Interviewer: The target is a response regulator from Deferribacterales, possibly one domain of it, and the binder is an antibody Fv.
Target: MTKDLSSLSILYVEDESVTRMAVTRVLQKRVGNIYPAKDGKEGLSMFLEHRPDMVLTDLQMPVMDGWEMISEIRKVAPAVPIIVISAYEYDNSDRTVSDSIVKPVIKDTLFEKIECCSK
Starting heavy and light chains: VH: QVHLVQSGAEVKEPGSSVTVSCKASGGDFFEDPYSWVRQAPGQGLEWMGGILLLVGIATSAQRFQGRVTFTADESTTTVYMDLSSLRSDDTAVYYCARGDWFIGERGRITIFYQPDSWGQGTLVTVSS VL: EIVMTQSPATLSLSSGERATLSCRASRSVGRQLAWYQQKPGQAPRLLIYDASKLATGFSARFAGSGSGTEFTLTISSLQSEDSAIYYCQQHYGQPPLTFGQGTKVEIK

The two are predicted to dock like this:
Amino acid sequence: MTKDLSSLSILYVEDESVTRMAVTRVLQKRVGNIYPAKDGKEGLSMFLEHRPDMVLTDLQMPVMDGWEMISEIRKVAPAVPIIVISAYEYDNSDRTVSDSIVKPVIKDTLFEKIECCSK
Amino acid sequence: QVHLVQSGAEVKEPGSSVTVSCKASGGDFFEDPYSWVRQAPGQGLEWMGGILLLVGIATSAQRFQGRVTFTADESTTTVYMDLSSLRSDDTAVYYCARGDWFIGERGRITIFYQPDSWGQGTLVTVSS
Amino acid sequence: EIVMTQSPATLSLSSGERATLSCRASRSVGRQLAWYQQKPGQAPRLLIYDASKLATGFSARFAGSGSGTEFTLTISSLQSEDSAIYYCQQHYGQPPLTFGQGTKVEIK
Repeated sequence: MTKDLSSLSILYVEDESVTRMAVTRVLQKRVGNIYPAKDGKEGLSMFLEHRPDMVLTDLQMPVMDGWEMISEIRKVAPAVPIIVISAYEYDNSDRTVSDSIVKPVIKDTLFEKIECCSK
Repeated sequence: QVHLVQSGAEVKEPGSSVTVSCKASGGDFFEDPYSWVRQAPGQGLEWMGGILLLVGIATSAQRFQGRVTFTADESTTTVYMDLSSLRSDDTAVYYCARGDWFIGERGRITIFYQPDSWGQGTLVTVSS
Repeated sequence: EIVMTQSPATLSLSSGERATLSCRASRSVGRQLAWYQQKPGQAPRLLIYDASKLATGFSARFAGSGSGTEFTLTISSLQSEDSAIYYCQQHYGQPPLTFGQGTKVEIK
């Protein structure tokens, strides 16, 4: 059974506009609020303004990459769940992020990770 | 699960056009990509293109560009394939198929993920 | 365009034998490869996805393997209901979907 996510707020950071639109539209129907951002600078700004319950981010972005944004977010919200999407298996031995999703990413995997990290 | 029901068989003259419809039930019509695949008699499968309303994209295989159009009607959950300037070698069974989209290894969304639900097929015969 | 080449064209085996079907991609497709089963008069059915994952409704007798340019579908103990044409399909490159020409599996 799918967990009720209707009260969850998510910052979604993705620089590719078609991907950002697709994921945003899919999540809008399932979560309470979604804040899409096109790069790490906009993502950090939206985090500070909205204090979302969770961050979902691609790691490689042109203005401020995902790691730079994550570092800044951790300074003000050390415990916020952060899920990263990457082309590579990520070793989370230093606990920098809450979970990772290795591409290719289908909808069901995305929903499963969001549900698990929202606990 | 998703069920795809296609329009009936058609017999067409060379030079004319055909529209094949595909009514979807179940699934999420707006979010799911729809592909069209044809199969000439005794031949293999040929992807023609498809549509994904979620991002407003319709794509056709290069060999059909200029002759094929894919559209969708969200209110009736129906996708359409329009093929023009028909030739005898367009005689085939035309399938609609639903797949999924995914974020691909190259960092961008790929919208015509492997179809897992198929319509019953529509035979289009172009008389010679 | 990524060309998918299947071999053999036809595979005639006795019931219970192991069938091995090959699929080669003209360029690497990573693991973005699927296999389909098509019986006469029917639409194709998704059999294997992500190169090796078995689709719902198929026996574990079917197994997919490979990555990059070389892929294999194996049927460990061929049954009469497995008589069909099998197609491989990539979704890595452009066009986003291309199919192999098929391998016909038949029971002697």
Where does the antibody sit?

Designer: On a patch built from two target helices, with V18, T19, A22, V26, K29 and R30 on one side and K107 on another, plus the loop K103 to I106. It is greasy in the middle and rich in positive charge around it. The heavy chain makes all the main contacts. In its first loop, E31 pairs with K29, R30 and K107; in its second, L54 and V55 cover the greasy helix face; its third reaches T19 and the 103–106 loop. Numbering is sequential along each chain. Structures and outcomes alike are computed, not measured: each shift in binding reflects how a structure prediction model scores that variant's interface.

Interviewer: Start with heavy E31→R plus I103→F, in the first and third loops.

Designer: Predicted binding is far weaker, so the starting design remains the incumbent. E31 had bridged three basic target residues, and I103 had packed on T19, K103 and V105 while pairing backbone to backbone with V105. The model no longer places either new residue with confidence. Arginine probably repels that basic cluster, though the pair can't be split.

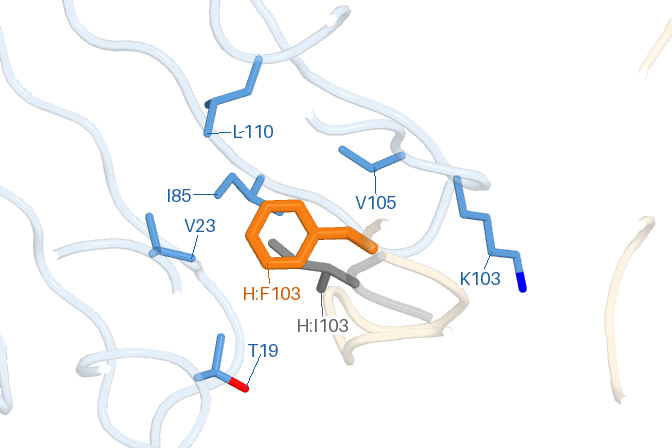
Heavy I103→F, old side chain gray and new one orange, with target T19, V23, I85, K103, V105 and L110 in blue. Throughout, dashed lines are the polar contacts of just the one model drawn; the description keeps to bonds found in a majority of the models.

Interviewer: Next, heavy L54→W plus I103→M. Both side chains stay hydrophobic.

Designer: This variant falls far behind in the prediction, and the incumbent stays. The antibody shifts to a different pose. W54 still packs on target M21, A22 and R25, but L54's contact with V26 and its backbone hydrogen bond to R25 are gone, and M103 finds no stable partner. Tryptophan's bulk may be too much for L54's place, but either edit could be to blame.

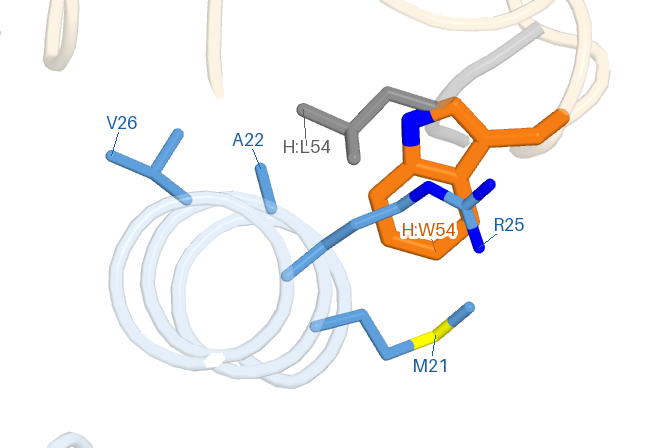
Heavy L54→W beside target M21, A22, R25 and V26.

Interviewer: What about heavy L54→W plus G107→Y, the second edit being in the third loop?

Designer: The pair is predicted to be severely damaging; the incumbent is unchanged. G107 had only grazed target E14, D58 and K103, whereas L54 was a real packing residue. Neither replacement gets a reliable placement. Two large aromatics in place of smaller residues may crowd the interface, but their shares can't be separated.

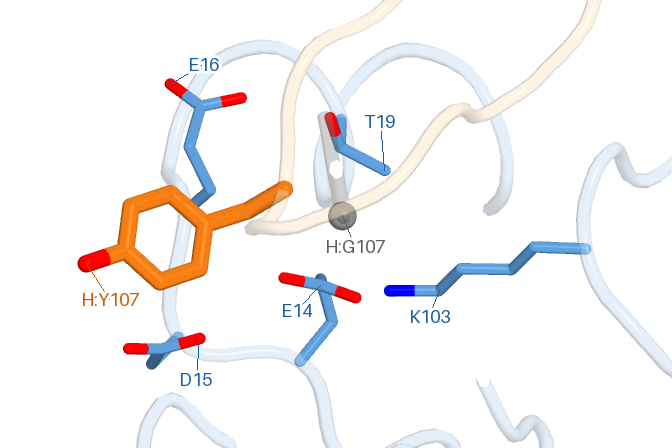
Heavy G107→Y near target E14, D15, E16, T19 and K103.

Interviewer: Then heavy L54→Q plus I109→V: one polar swap, one slight trim.

Designer: By the model, it is much less likely to bind, and the incumbent holds. L54 had packed on A22, R25 and V26; I109 had packed on V18 and T19, with its backbone hydrogen-bonded to T19. Confidence in both placements is lost. Polar glutamine looks like a poor match for the greasy helix face, though I109→V may contribute.

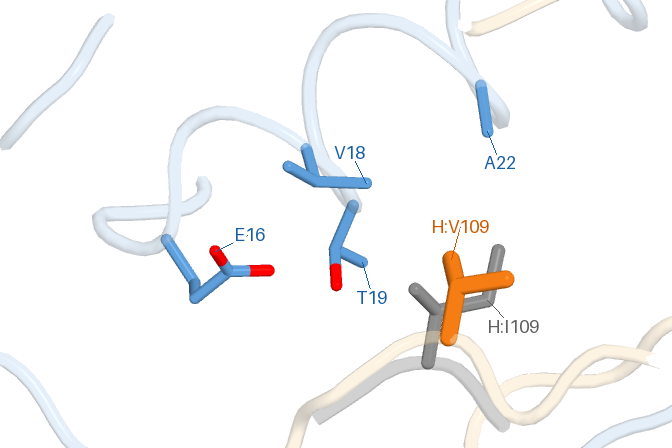
Heavy I109→V near target E16, V18, T19 and A22.

Interviewer: Heavy D32→E, alone, in the first loop?

Designer: It is predicted to be tolerated, with binding about level, so the incumbent is kept. D32's salt bridge to target K107 disappears, and E32 has no lasting contact of its own. The negative charge remains, and E31 also reaches K107, which may be why the loss costs so little.

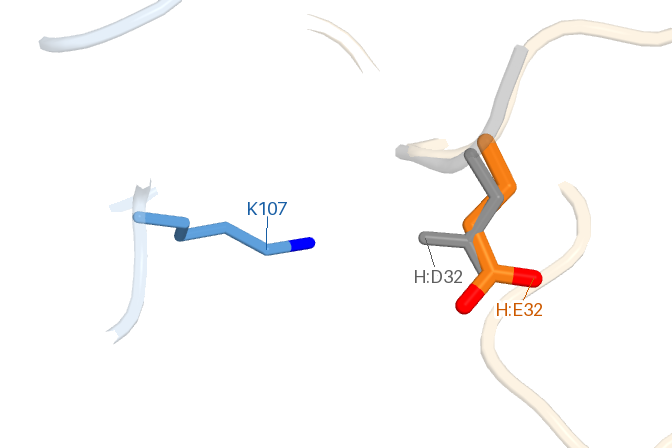
Heavy D32→E beside target K107.

Interviewer: And heavy D32→E plus R108→T, which removes a positive charge from the third loop?

Designer: Again the prediction is roughly even, and the incumbent stays. E32 still lacks a steady partner. R108 had packed on target E16; T108 merely brushes E16 and T19, and I109 loses its packing on T19. The arginine contact seems to carry little weight in this pairing.

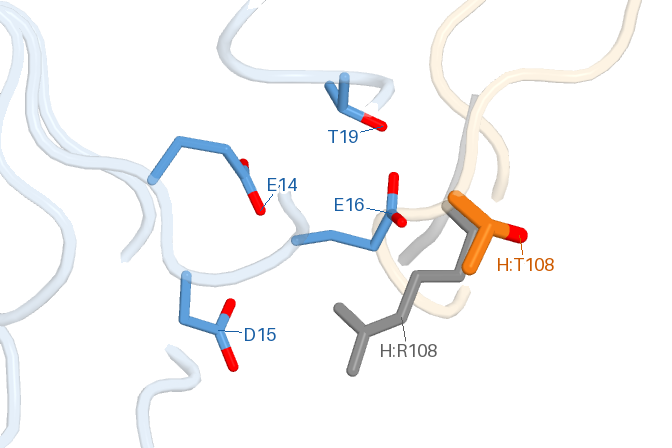
Heavy R108→T near target E14, D15, E16 and T19.

Interviewer: Heavy L53→I plus G107→H, in the second and third loops?

Designer: The modelled interaction is about as strong as before, which leaves the incumbent in place. I53 touches target R25 as lightly as L53 did, and H107 only skims E16. Nearby, heavy I57 now packs on V18 and W101 on A22. Leucine and isoleucine are similar in size and greasiness, so an even result at 53 is unsurprising.

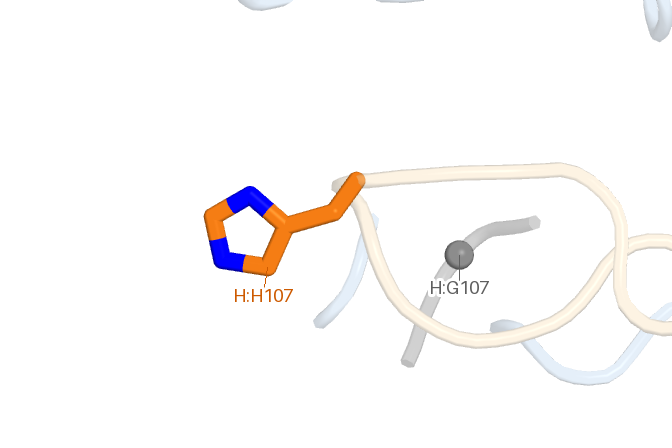
Heavy G107→H, with the old binder laid onto the new pose and no target residue close enough to draw.

Interviewer: Heavy L53→P by itself?

Designer: It comes out behind in the prediction, so the incumbent is retained. The light touch on target R25 goes, while I57 gains packing on V18. Those contacts don't really account for the drop.

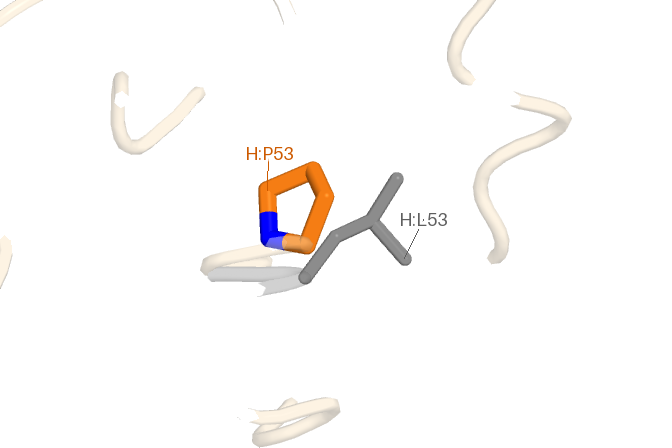
Heavy L53→P, with no target residue close enough to draw.

Interviewer: Heavy F30→L plus I103→M?

Designer: Weaker predicted binding, and no change of incumbent. M103 keeps T19, V105 and the backbone pairing with V105, swaps K103 for V23 and I85, and W101 adds A22. Against that, L30 loses F30's faint contact with R25, and I109's backbone hydrogen bond to T19 vanishes. Which edit matters more is unresolved; extra greasy contacts alone evidently don't help.

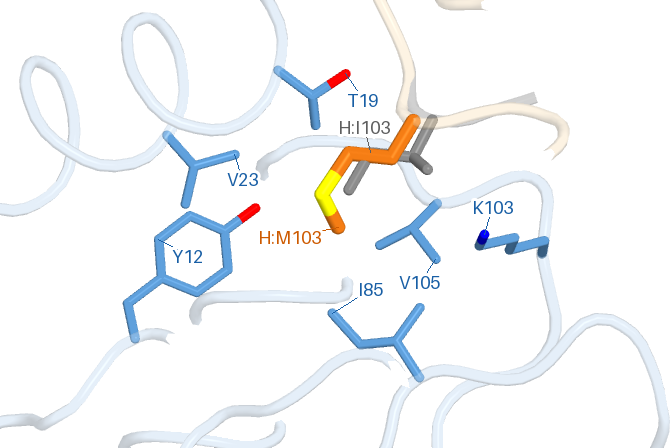
Heavy I103→M near target Y12, T19, V23, I85, K103 and V105.

Interviewer: Heavy G104→A, the smallest possible side chain added in the third loop?

Designer: This variant is less likely to bind, by the model, and the incumbent stands. G104 had lightly touched target K103 and P104; A104 touches only K103. Further away, E31 drops its salt bridge with R30. The local contacts change too little to explain the result.

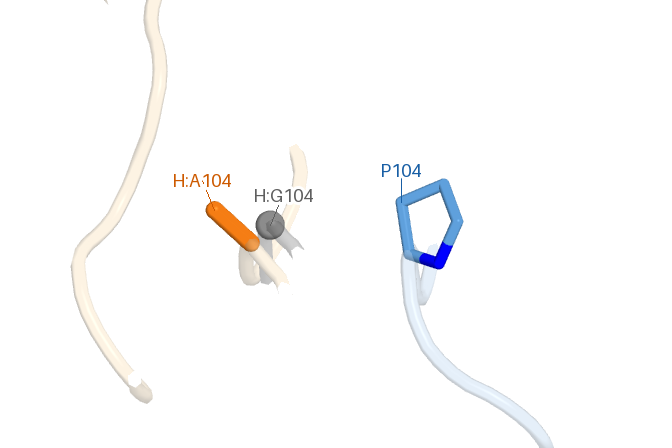
Heavy G104→A beside target P104.

Interviewer: And heavy G104→D, at the same spot?

Designer: It is predicted to be advantageous, so G104→D is carried forward in the new incumbent. D104 still makes only light contact with K103 and P104, while I109 gains packing on A22. A negative charge near basic K103 is a plausible benefit, and one that alanine couldn't supply.

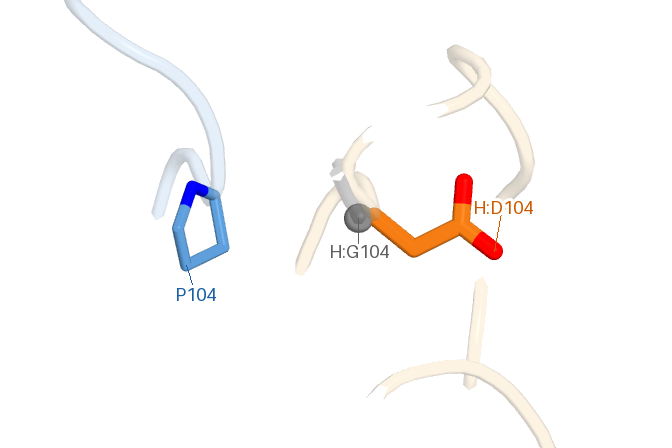
Heavy G104→D beside target P104.

Interviewer: On that background, heavy D32→E plus F102→Y?

Designer: The modelled interaction gets stronger, and both edits join G104→D in the incumbent. Y102 keeps F102's packing on target P104 and I106; W101 gains A22; E32 again has no firm contact. Since D32→E was neutral on the starting design, F102→Y is the likelier source, perhaps because tyrosine stays aromatic while adding polarity. It wasn't tested alone.

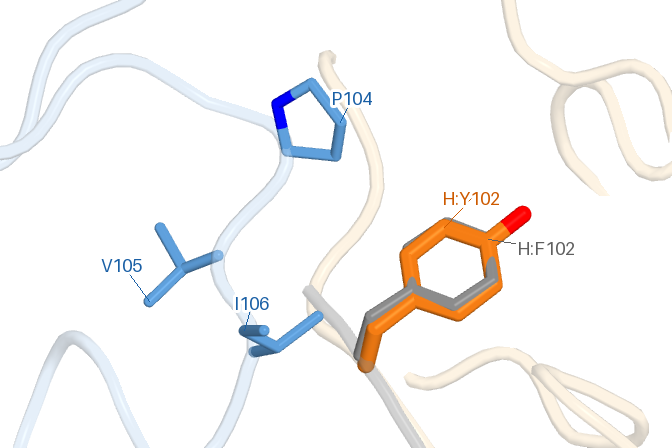
Heavy F102→Y near target P104, V105 and I106.

Interviewer: Heavy F30→I plus L54→F?

Designer: Predicted to be damaging; the incumbent keeps its place. F54 still packs on A22 and R25 but loses V26 and the backbone hydrogen bond to R25. E31 picks up R25 yet gives up R30 and its packing on V26. Phenylalanine's larger ring may fit less well than leucine, though F30→I is a confounder.

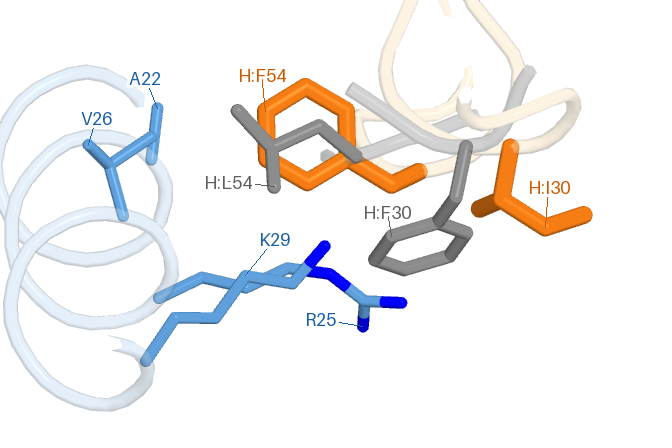
Heavy L54→F and F30→I near target A22, R25, V26 and K29.

Interviewer: Heavy E105→Y plus Y113→F, both in the third loop?

Designer: The variant trails the incumbent in the prediction and is dropped. Y105 brushes A87 and K103, where E105 had touched only K103; F113 loses Y113's packing on I106. Heavy D100's salt bridge to K107 and W101's packing on A22 also go. Removing an acid near K103 may hurt, but the two edits can't be told apart.

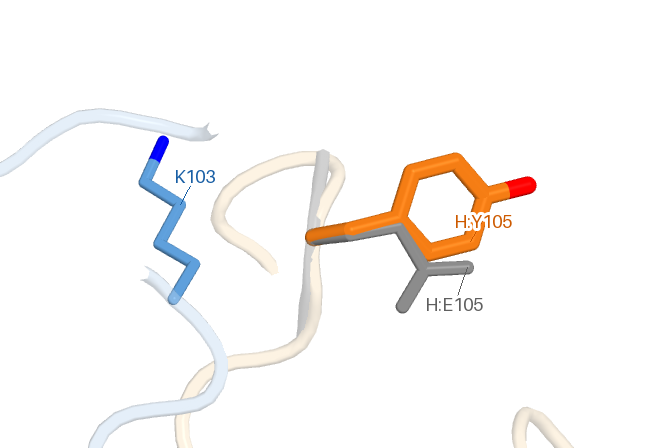
Heavy E105→Y beside target K103.

Interviewer: Heavy Y113→R alone?

Designer: Predicted binding is weaker, and the incumbent remains. R113 still packs on target I106, but E31 loses R30, D100 loses K107 and W101 loses A22. A new positive charge on an interface facing so many basic residues is a likely drawback.

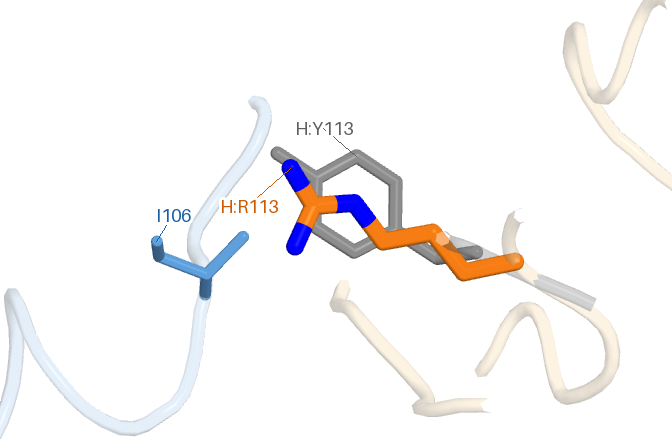
Heavy Y113→R beside target I106.

Interviewer: So which design stands at the end?

Designer: The one carrying heavy D32→E, F102→Y and G104→D, predicted to bind far more strongly than the start.
Final heavy and light chains: VH: QVHLVQSGAEVKEPGSSVTVSCKASGGDFFEEPYSWVRQAPGQGLEWMGGILLLVGIATSAQRFQGRVTFTADESTTTVYMDLSSLRSDDTAVYYCARGDWYIDERGRITIFYQPDSWGQGTLVTVSS VL: EIVMTQSPATLSLSSGERATLSCRASRSVGRQLAWYQQKPGQAPRLLIYDASKLATGFSARFAGSGSGTEFTLTISSLQSEDSAIYYCQQHYGQPPLTFGQGTKVEIK

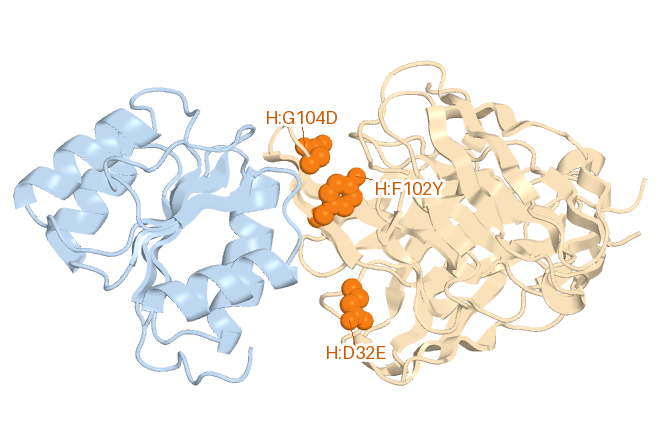
The whole final complex, target pale blue and binder pale orange, with the side chains that differ from the start as orange spheres.

Interviewer: What does this target want from a binder?

Designer: The predictions favor acids facing its basic rim: E31 toward K29, R30 and K107, D28 toward K29, D100 toward K107, and D104 near K103. At 32, either acid serves. The helix face wants a mid-sized greasy residue at 54: every variant with tryptophan, glutamine or phenylalanine there fares worse, always alongside a second edit. V55 and I109 cover the same face. At 103, isoleucine is the safe choice, since phenylalanine and methionine appear only in losing pairs. Aromatics suit 102 and 113, where tyrosine packs on I106. Position 53 accepts isoleucine but not proline. Avoid added positive charge at 113, and probably at 31, and be wary of bulk at 54. Whether any of these designs really binds is still unknown.